The target is the ribosome association toxin RatA from Hyphomicrobiales, and the binder is a 63-residue miniprotein.

Target sequence: MHTYEVTHRVGHSARNMFDLVADIEKYPGYLPLCEDLKIVSTEERNDKRVLIAKMQVGYKLIRESFTTEVVLDPADRLILVEYLDGPFSFLENRWRFMPLTDTSCDIHFFIRYSFRSRMLERMMGGLFAKAVRKYSEAFEERANQIYGPPSMKPRAIGA

Starting binder sequence: MDDEEREELYREAARALLIMMVFLFQEVAVLALADDEDPEERRRRFMEIFDELMEDLEELVEQ

Modelled complex:
Amino acid sequence: MHTYEVTHRVGHSARNMFDLVADIEKYPGYLPLCEDLKIVSTEERNDKRVLIAKMQVGYKLIRESFTTEVVLDPADRLILVEYLDGPFSFLENRWRFMPLTDTSCDIHFFIRYSFRSRMLERMMGGLFAKAVRKYSEAFEERANQIYGPPSMKPRAIGA
Amino acid sequence: MDDEEREELYREAARALLIMMVFLFQEVAVLALADDEDPEERRRRFMEIFDELMEDLEELVEQ
């Protein structure tokens, strides 16, 4: 079983960052390897929204399609993503958006997974650790500069 | 390991890496969007790292 988690502090409100991650139909526009994403169903469950999303991903001649369940919980500022098919015996992803000020938050990203095959487990363990390290290092350098101005300034009220 | 076994192992591992990196990259992409980074440069940087991981995978399968 493999787990990766990290917390990043960002200069945007928890609501704005939750809305950004929750807008999954925009993923093909900015998520590398994601070629398409379709919401195939939406259900309201206990004040949460449950989406079933089909994602198409690709790299050169390799193409894959898979389905996730996405639970949007705006009251707890929580997003849960789960998928159970393919080379993983399970894969679970969680996002939490923890307010600090009206214009900043901590974002907790969590992923837990297990490979279906022992051969994959032995081979992929080193590659995953390398991938996590490379992307974390690249984005920690940028995160140190995140407290620049927000993309949009608040408008004055009552003028 | 024969060629058929090697090719099947490569396909399974490539699928695993592809799917895993899509999930992992969501965090990276969200942070990059928050800081107004050029989308084309962001995609290029990600793909350079992913290309390297795929080369490492190919070497592992050949061993």

Every structure and every binding outcome described here is a computer prediction; nothing has been measured in a laboratory.

The first design makes two changes side by side on the binder's first helix: lysine in place of Arg15 and histidine in place of Ala16. Predicted affinity increases. Arg15 forms a salt bridge with the target's Glu64; Lys15 still rests against Glu64, though the salt bridge is no longer seen. Ala16 touches only the target's Pro87, whereas His16 hydrogen-bonds to the backbone of Pro87 and also reaches Phe88 and Phe115. A plausible reason is that the larger, aromatic histidine gives this spot more to hold than alanine's single methyl group, but the two changes are not separated. Both carry forward in the new running best.

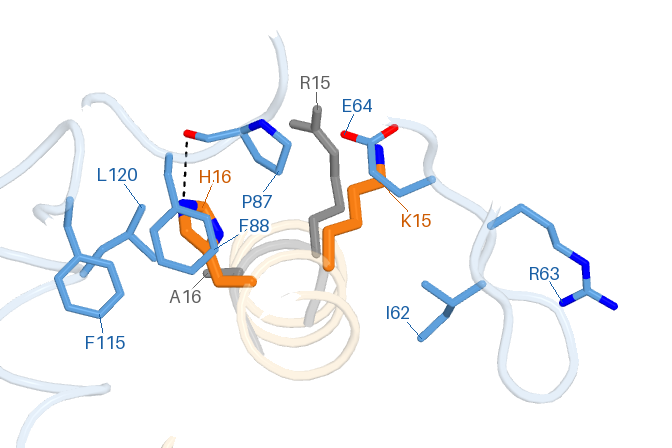
The changes A16H and R15K in close-up, with the old side chains gray, the new ones orange and the target's residues, including Glu64, Pro87, Phe88 and Phe115, blue. These views use one predicted model apiece and draw its polar contacts as dashes; the text follows the consensus of the predictions, so the two can differ.

The next design combines methionine in place of Lys15, histidine in place of Phe23 and alanine in place of Phe46, which sits on the second helix. Predicted affinity decreases, so none of the three is kept. Phe23, in the middle of the first helix, lies against the target's Phe66, Leu91, Asn93 and Ile111. His23 keeps only Ile111 from that group, adding contact and a hydrogen bond with Tyr83. Met15 still touches Glu64, and Ala46 still touches Pro32. The likeliest contributor is the smaller, more polar ring at position 23 giving up greasy contacts, though the other two changes may share the blame.

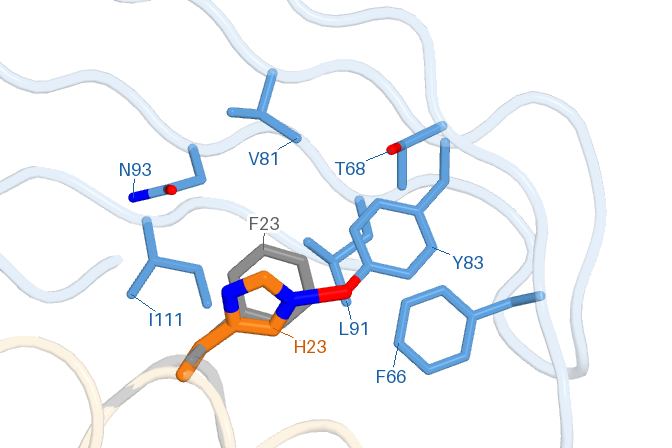
Close-up of F23H, with the target's Phe66, Tyr83, Leu91, Asn93 and Ile111 among the residues drawn.

Now come leucine in place of Met20, glycine in place of Val28, both on the first helix, and isoleucine in place of Met54 on the second. Together they bring an increase in predicted affinity, and all three carry forward. Leu20 keeps the target's Tyr113 and Phe128 but gives up Phe88 and Ile111. Val28 touches Tyr135 and Phe139; Gly28 has no side chain to do so, and instead its backbone hydrogen-bonds to Tyr135. Ile54 stays against Tyr59, as Met54 does. The contacts don't single out a cause, since the changed positions lose about as much as they gain.

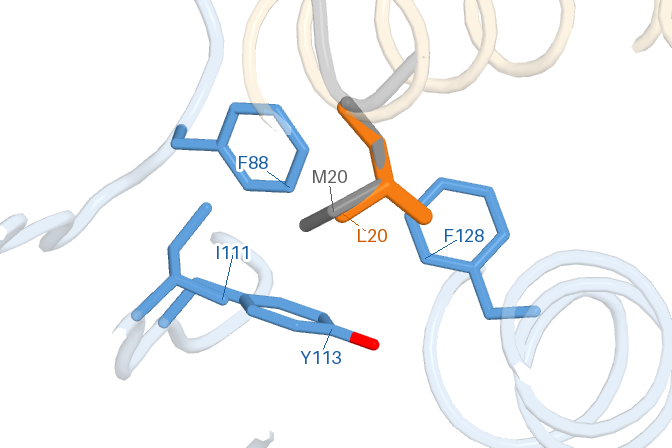
Close-up of M20L, with the target's Phe88, Ile111, Tyr113 and Phe128.

Two first-helix changes follow: methionine in place of Leu17 and tyrosine in place of Ile19. For this design predicted affinity decreases, and the running best stays as it is. Ile19 sits against the target's Glu64, Phe66, Pro87 and Phe88. Tyr19 keeps all four, adds Val57, and hydrogen-bonds to Glu64 and to the backbone of Ser65. Met17 keeps Phe128 and adds Leu127. On contacts alone this should look like a gain, so they don't explain the drop; elsewhere, the binder's Asp35 loses its hydrogen bonds to the target's His12 and Tyr147.

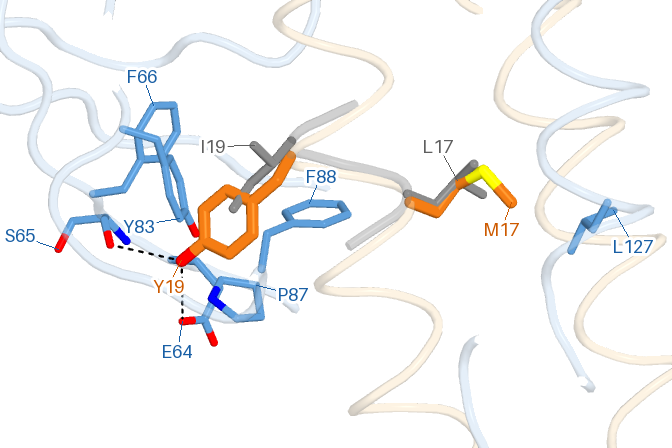
Close-up of I19Y and L17M, with the target's Glu64, Ser65, Phe66, Pro87, Phe88 and Leu127 among the residues drawn.

The following design puts tyrosine in place of Leu20, serine in place of Phe46 and tryptophan in place of Ile54. Predicted affinity stays about level, and the changes are not adopted. Tyr20 keeps Leu20's contacts with the target's Tyr113 and Phe128 and adds Ile111. Ser46 holds on to Pro32 but loses Tyr135, while Trp54 keeps Tyr59 and gains Ile62. The larger aromatic side chains at 20 and 54 may make up for what the small serine gives away, though the three effects can't be told apart.

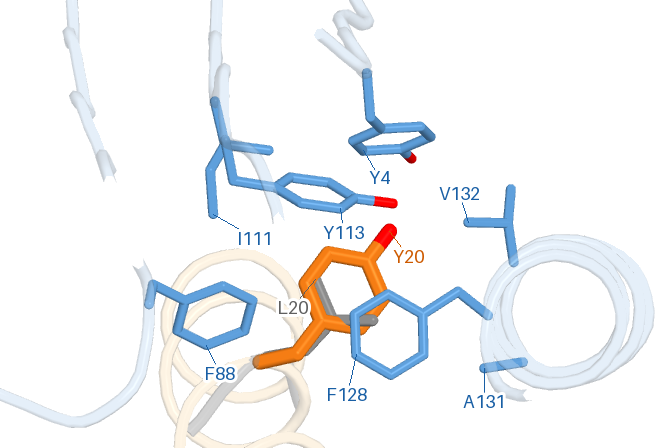
Close-up of L20Y, with the target's Phe88, Ile111, Tyr113 and Phe128 among the residues drawn.

Histidine in place of Leu31, near the end of the first helix, is paired with valine in place of Ile54 on the second. Predicted affinity barely moves, so the running best is retained. Leu31 touches the target's Val10 and Phe139; His31 keeps both and adds His8. Val54, one carbon smaller than isoleucine, still sits against Tyr59. With the local contacts so well preserved, a level result is unsurprising.

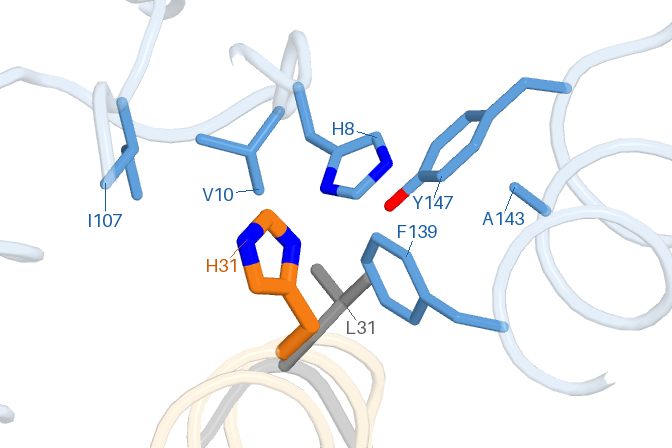
Close-up of L31H, with the target's His8, Val10 and Phe139 among the residues drawn.

Position 19 changes again, to aspartate in place of Ile19, alongside tyrosine in place of Leu31 and methionine in place of Ile49 on the second helix. Here predicted affinity decreases sharply, and the design is dropped. Asp19 still touches the target's Phe66, Pro87 and Phe88, and hydrogen-bonds to Tyr83, but it loses contact with Glu64. Neither Tyr31 nor Met49 makes a lasting contact with the target, and the whole binder shifts in its predicted position. One likely problem is that a negative charge now sits among greasy residues and close to the acidic Glu64, but the other two changes could contribute as well.

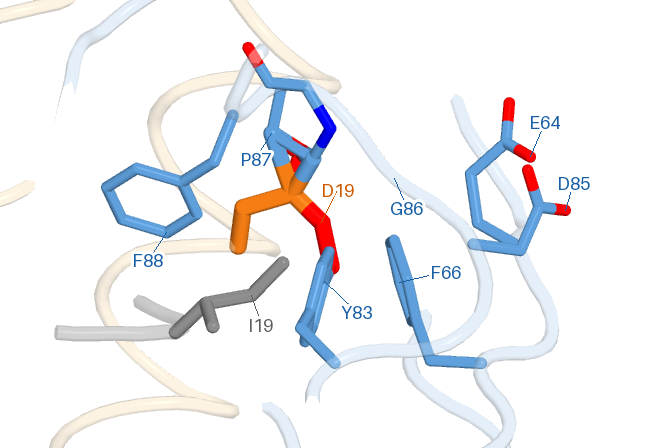
Close-up of I19D, with the target's Glu64, Phe66, Tyr83, Pro87 and Phe88 among the residues drawn.

Next, lysine in place of Leu20 and glutamine in place of Phe23 on the first helix join tyrosine in place of Phe50 on the second. Predicted affinity falls a long way, and the running best is unchanged. Leu20 sits on the target's Tyr113 and Phe128; Phe23 is surrounded by Phe66, Val81, Leu91, Asn93 and Ile111; Phe50 lies against Leu33 and Tyr59. The prediction for the new design doesn't place the binder reliably, so its new contacts can't be described. A charged and a polar side chain replacing two greasy ones at the center of the helix is a reasonable suspect.

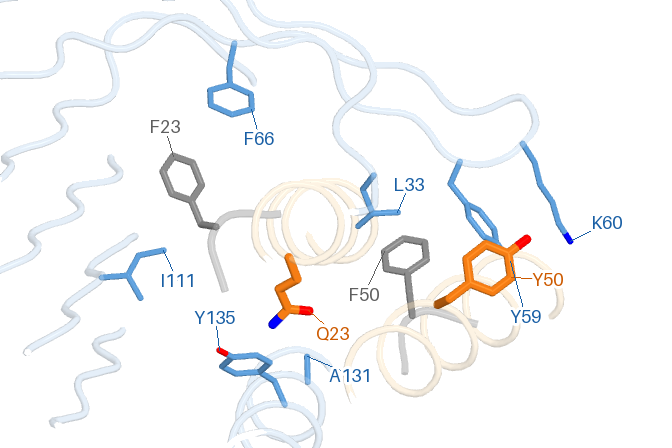
F23Q and F50Y in close-up, with the variant laid onto the earlier design's pose and the target's Leu33, Tyr59, Phe66 and Ile111 among the residues drawn.

Valine in place of Ala13, early in the first helix, comes together with tyrosine in place of Phe46 on the second. Predicted affinity increases, and both changes join the running best. Ala13 touches the target's Met124, and the bulkier Val13 reaches Met123 too. Tyr46 keeps Phe46's two neighbors, Pro32 and Tyr135. Valine's extra greasy surface beside two methionines is the clearest local gain, but the tyrosine may matter as well.

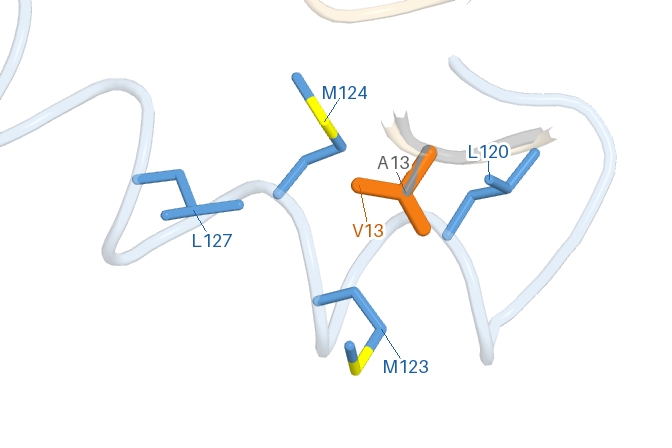
Close-up of A13V, with the target's Leu120, Met123, Met124 and Leu127.

Two more first-helix changes are threonine in place of Leu18 and leucine in place of Glu27. This design shows a large decrease in predicted affinity and is set aside. Leu18 fits among the target's Leu33, Val57, Gly58, Tyr59 and Ile62, and Thr18 keeps only Leu33 and Val57. Glu27 touches His8, Trp95, Ile107 and Phe139 and hydrogen-bonds to His8; Leu27 holds Trp95 and Phe139 and picks up Phe109, but loses His8 altogether. Both positions lose contacts, which fits the drop without showing which one weighs more.

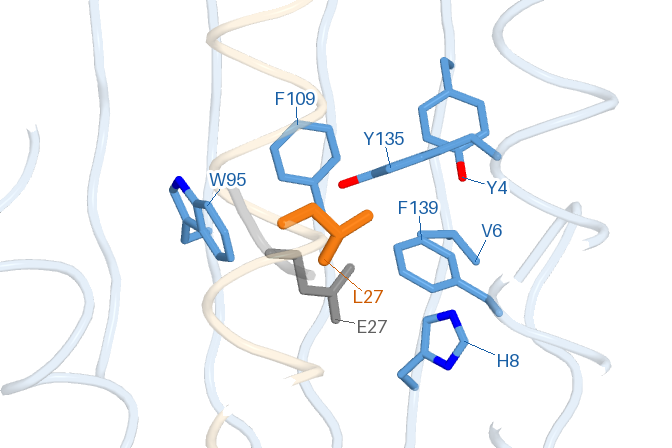
Close-up of E27L, with the target's His8, Trp95, Phe109 and Phe139 among the residues drawn.

Histidine in place of Phe23 returns, this time with lysine in place of Leu60 near the end of the second helix. The outcome is a steep decrease in predicted affinity, and neither change is kept. His23 again gains a hydrogen bond to the target's Tyr83, and it keeps Asn93 and Ile111 but gives up Phe66, Val81 and Leu91. Leu60 rests on Met123 and Leu127; Lys60 hydrogen-bonds to the backbone of Met123 but no longer touches Leu127. Each position trades greasy contact for a polar one, and that exchange probably costs more than it returns.

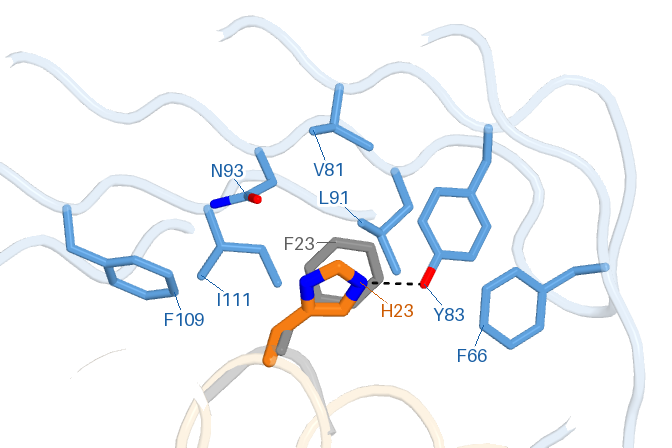
Close-up of F23H, with the target's Phe66, Val81, Tyr83, Leu91, Asn93 and Ile111 among the residues drawn.

Leucine in place of Glu27 also reappears, now with valine in place of Ile49. Predicted affinity decreases, and the running best stands. As before, Leu27 loses both the contact and the hydrogen bond with the target's His8, along with Ile107, while gaining Phe109. Val49 still touches Lys134 but not Tyr135. The lost partnership with His8 is a likely factor, with the smaller side chain at position 49 a possible second one.

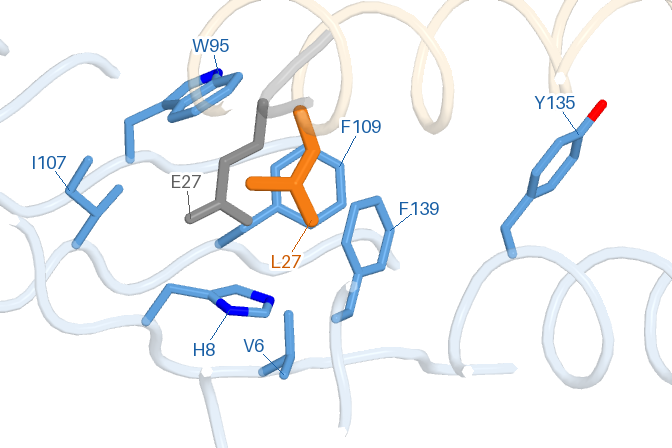
Close-up of E27L, with the target's His8, Trp95, Ile107, Phe109 and Phe139 among the residues drawn.

Three first-helix changes are then combined: histidine in place of Phe23, alanine in place of Gln26 and leucine in place of Glu27. Predicted affinity again goes down, and none of them carries forward. His23 makes the same exchange as before, Tyr83 for Phe66, Val81 and Leu91. Gln26 hydrogen-bonds to the target's Tyr27 and touches Leu31 and Trp95, whereas the short Ala26 keeps only Leu31. Leu27 is left with Trp95 and Phe109. All three positions lose established contacts, so the decrease can't be pinned on one.

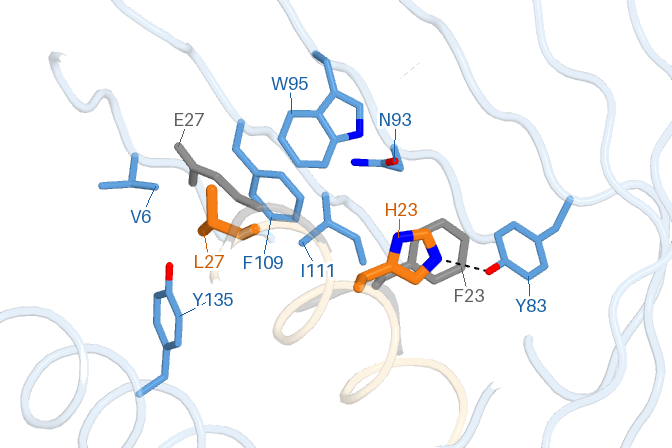
Close-up of F23H and E27L, with the target's Tyr83, Asn93, Trp95, Phe109 and Ile111 among the residues drawn.

Threonine in place of Leu18 is tried once more, beside threonine in place of Ala29 further along the same helix. Predicted affinity decreases, and the design is not adopted. Thr18 once again keeps the target's Leu33 and Val57 while losing Gly58, Tyr59 and Ile62. Thr29 touches Tyr30, just as Ala29 does. Threonine is smaller and more polar than leucine, which probably suits this greasy pocket poorly, although a cost at position 29 can't be excluded.

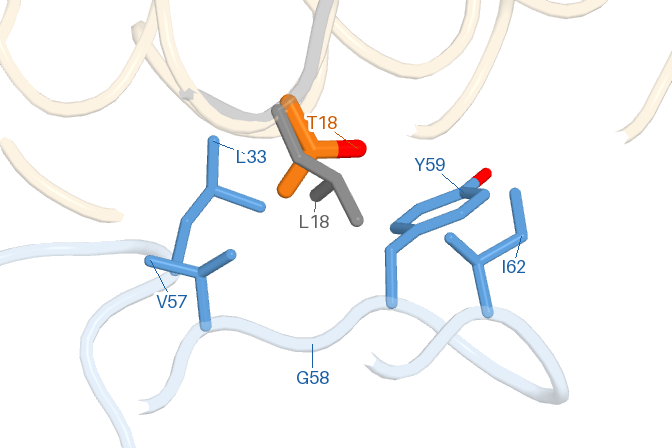
Close-up of L18T, with the target's Leu33, Val57, Gly58, Tyr59 and Ile62.

In the next design tyrosine takes the place of Phe25 on the first helix, and phenylalanine takes the place of Tyr46 on the second, which restores the starting residue there. Predicted affinity decreases, so Phe25 and Tyr46 remain. Tyr25 keeps the target's Leu33 and Tyr135 and even adds Pro32, while Phe46 has the same two neighbors as Tyr46. The contacts at these positions don't account for the loss. The two changes differ from what they replace by just one hydroxyl group each, added at 25 and removed at 46.

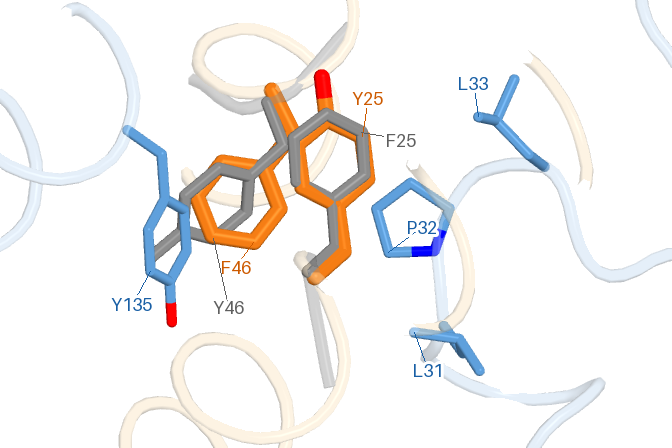
Close-up of F25Y and Y46F, with the target's Leu31, Pro32, Leu33 and Tyr135.

Methionine in place of Glu27 is paired with methionine in place of Leu53 on the second helix. Predicted affinity is essentially unchanged, and the running best is kept. Met27 gives up the hydrogen bond to the target's His8 but still touches His8, Trp95, Ile107 and Phe139, everything Glu27 touches. Met53 keeps Lys130 and Ala131 and loses Leu127. Compared with leucine at 27, the longer methionine maintains contact with His8, which may be why this design holds level.

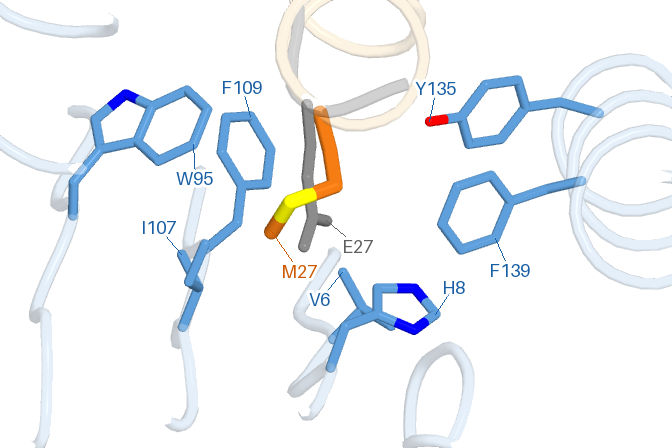
Close-up of E27M, with the target's His8, Trp95, Ile107 and Phe139 among the residues drawn.

Threonine in place of Gln26 now accompanies tyrosine in place of Leu60. There is no real shift in predicted affinity, and neither change is taken up. Thr26 loses the hydrogen bond to the target's Tyr27 and the contact with Leu31, but it touches Tyr27 and keeps Trp95. Tyr60 stays on Met123 without reaching Leu127. Elsewhere, the binder's Arg45 gains a salt bridge with the target's Glu141 and is no longer crowded by the like-charged Arg142, which may offset the small local losses.

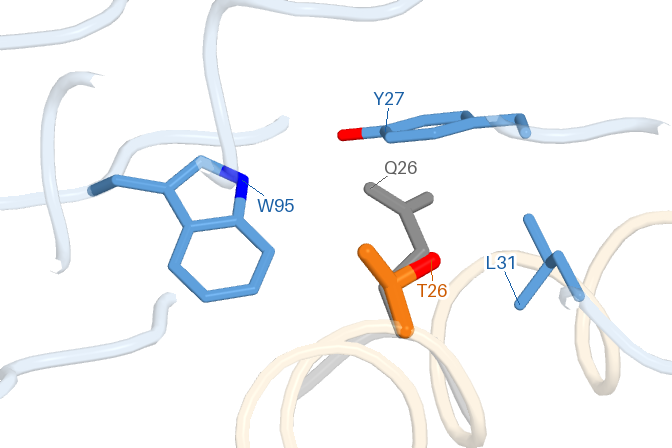
Close-up of Q26T, with the target's Tyr27, Leu31 and Trp95.

Phenylalanine in place of Ile19 comes with methionine in place of Ala29. Predicted affinity decreases, and Ile19 and Ala29 stay. Phe19 keeps the target's Phe66, Pro87 and Phe88 but loses Glu64, while Met29 keeps Tyr30 and adds Pro32. The local contacts change little; perhaps these bulkier side chains fit less easily, but the pairing leaves that open.

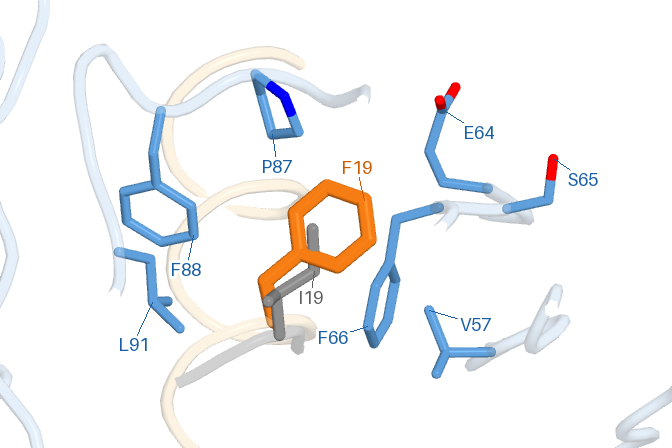
Close-up of I19F, with the target's Glu64, Phe66, Pro87 and Phe88 among the residues drawn.

Tyrosine in place of Leu9, near the start of the first helix, is combined with methionine in place of Leu53. Predicted affinity is about the same, so the running best does not change. Tyr9 keeps the target's Met119 but loses Met123. Met53 again keeps Lys130 and Ala131 without Leu127. These are modest losses of greasy contact toward the edge of the interface, and the prediction seems to tolerate them.

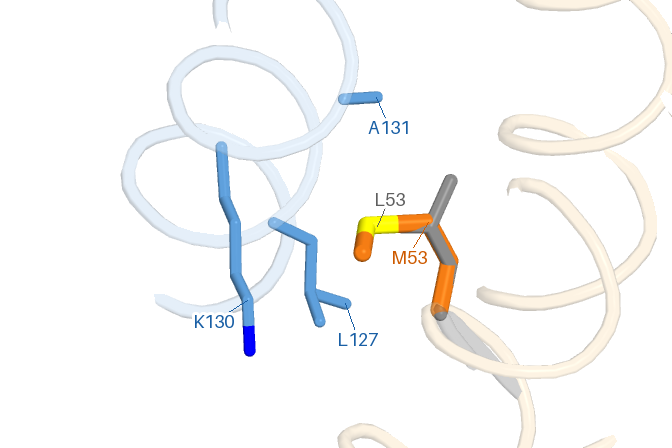
Close-up of L53M, with the target's Leu127, Lys130 and Ala131.

That was the last trial, and the overall best is the design that introduced Val13 and Tyr46. It differs from the start at seven positions, Val13, Lys15, His16, Leu20, Gly28, Tyr46 and Ile54, and its predicted affinity is far higher than that of the starting design.

Best binder sequence: MDDEEREELYREVAKHLLILMVFLFQEGAVLALADDEDPEERRRRYMEIFDELIEDLEELVEQ

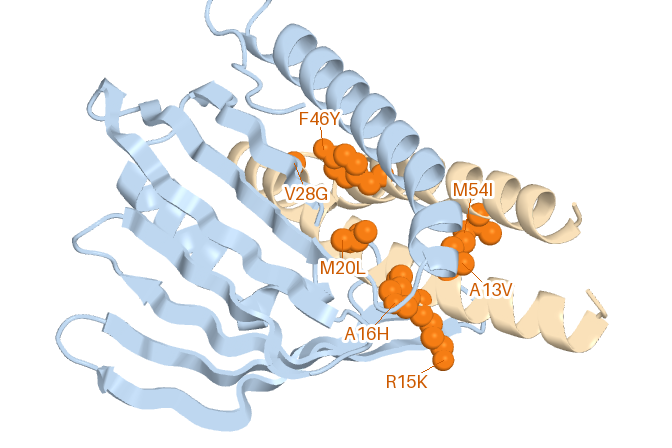
The whole final complex, with the target pale blue, the binder pale orange, and the side chains that differ from the start shown as orange spheres.

What the predictions favor for this target is a first helix with a greasy, well-filled face. Phe23 is its clearest anchor, lying among the target's Phe66, Val81, Leu91, Asn93 and Ile111. All four designs that replace it, three with histidine and one with glutamine, lose predicted affinity, though always alongside other changes. Leu18 belongs in the pocket formed by Leu33, Val57, Gly58, Tyr59 and Ile62, and both designs with threonine there fall. Ile19 also looks well suited to its place by Glu64, Phe66, Pro87 and Phe88: the designs with tyrosine, phenylalanine or aspartate all do worse, and the one with the acidic aspartate does so by a wide margin. Position 20 accepts leucine or tyrosine beside Tyr113 and Phe128, while lysine appears only in a design that fails badly in prediction.

A few polar contacts complement that face. Position 27 needs a side chain that keeps touching the target's His8: glutamate does, methionine seems an acceptable substitute, and leucine appears only in designs that do worse. His16, bonded to the backbone of Pro87, and Lys15, beside the acidic Glu64, arrive together in a better design, so their separate worth is unknown.

The second helix looks more forgiving. Position 54 takes isoleucine, valine or tryptophan against Tyr59 in designs that hold level, and methionine at 53 is tolerated twice. Position 60 accepts tyrosine, while lysine there coincides with a large drop that histidine at 23 may explain. Tyrosine at 46 is favored, but less firmly, because it never changes alone. The binder's Glu52 and Asp56 pair with the target's Lys134 and Lys130, a sensible match of charges that no trial tests.

The main things to avoid are polar or charged side chains in the greasy center of the first helix, and the assumption that a new hydrogen bond repays lost greasy contact. Histidine at 23 and tyrosine at 19 both gain such bonds, yet every design carrying them is predicted to bind less well.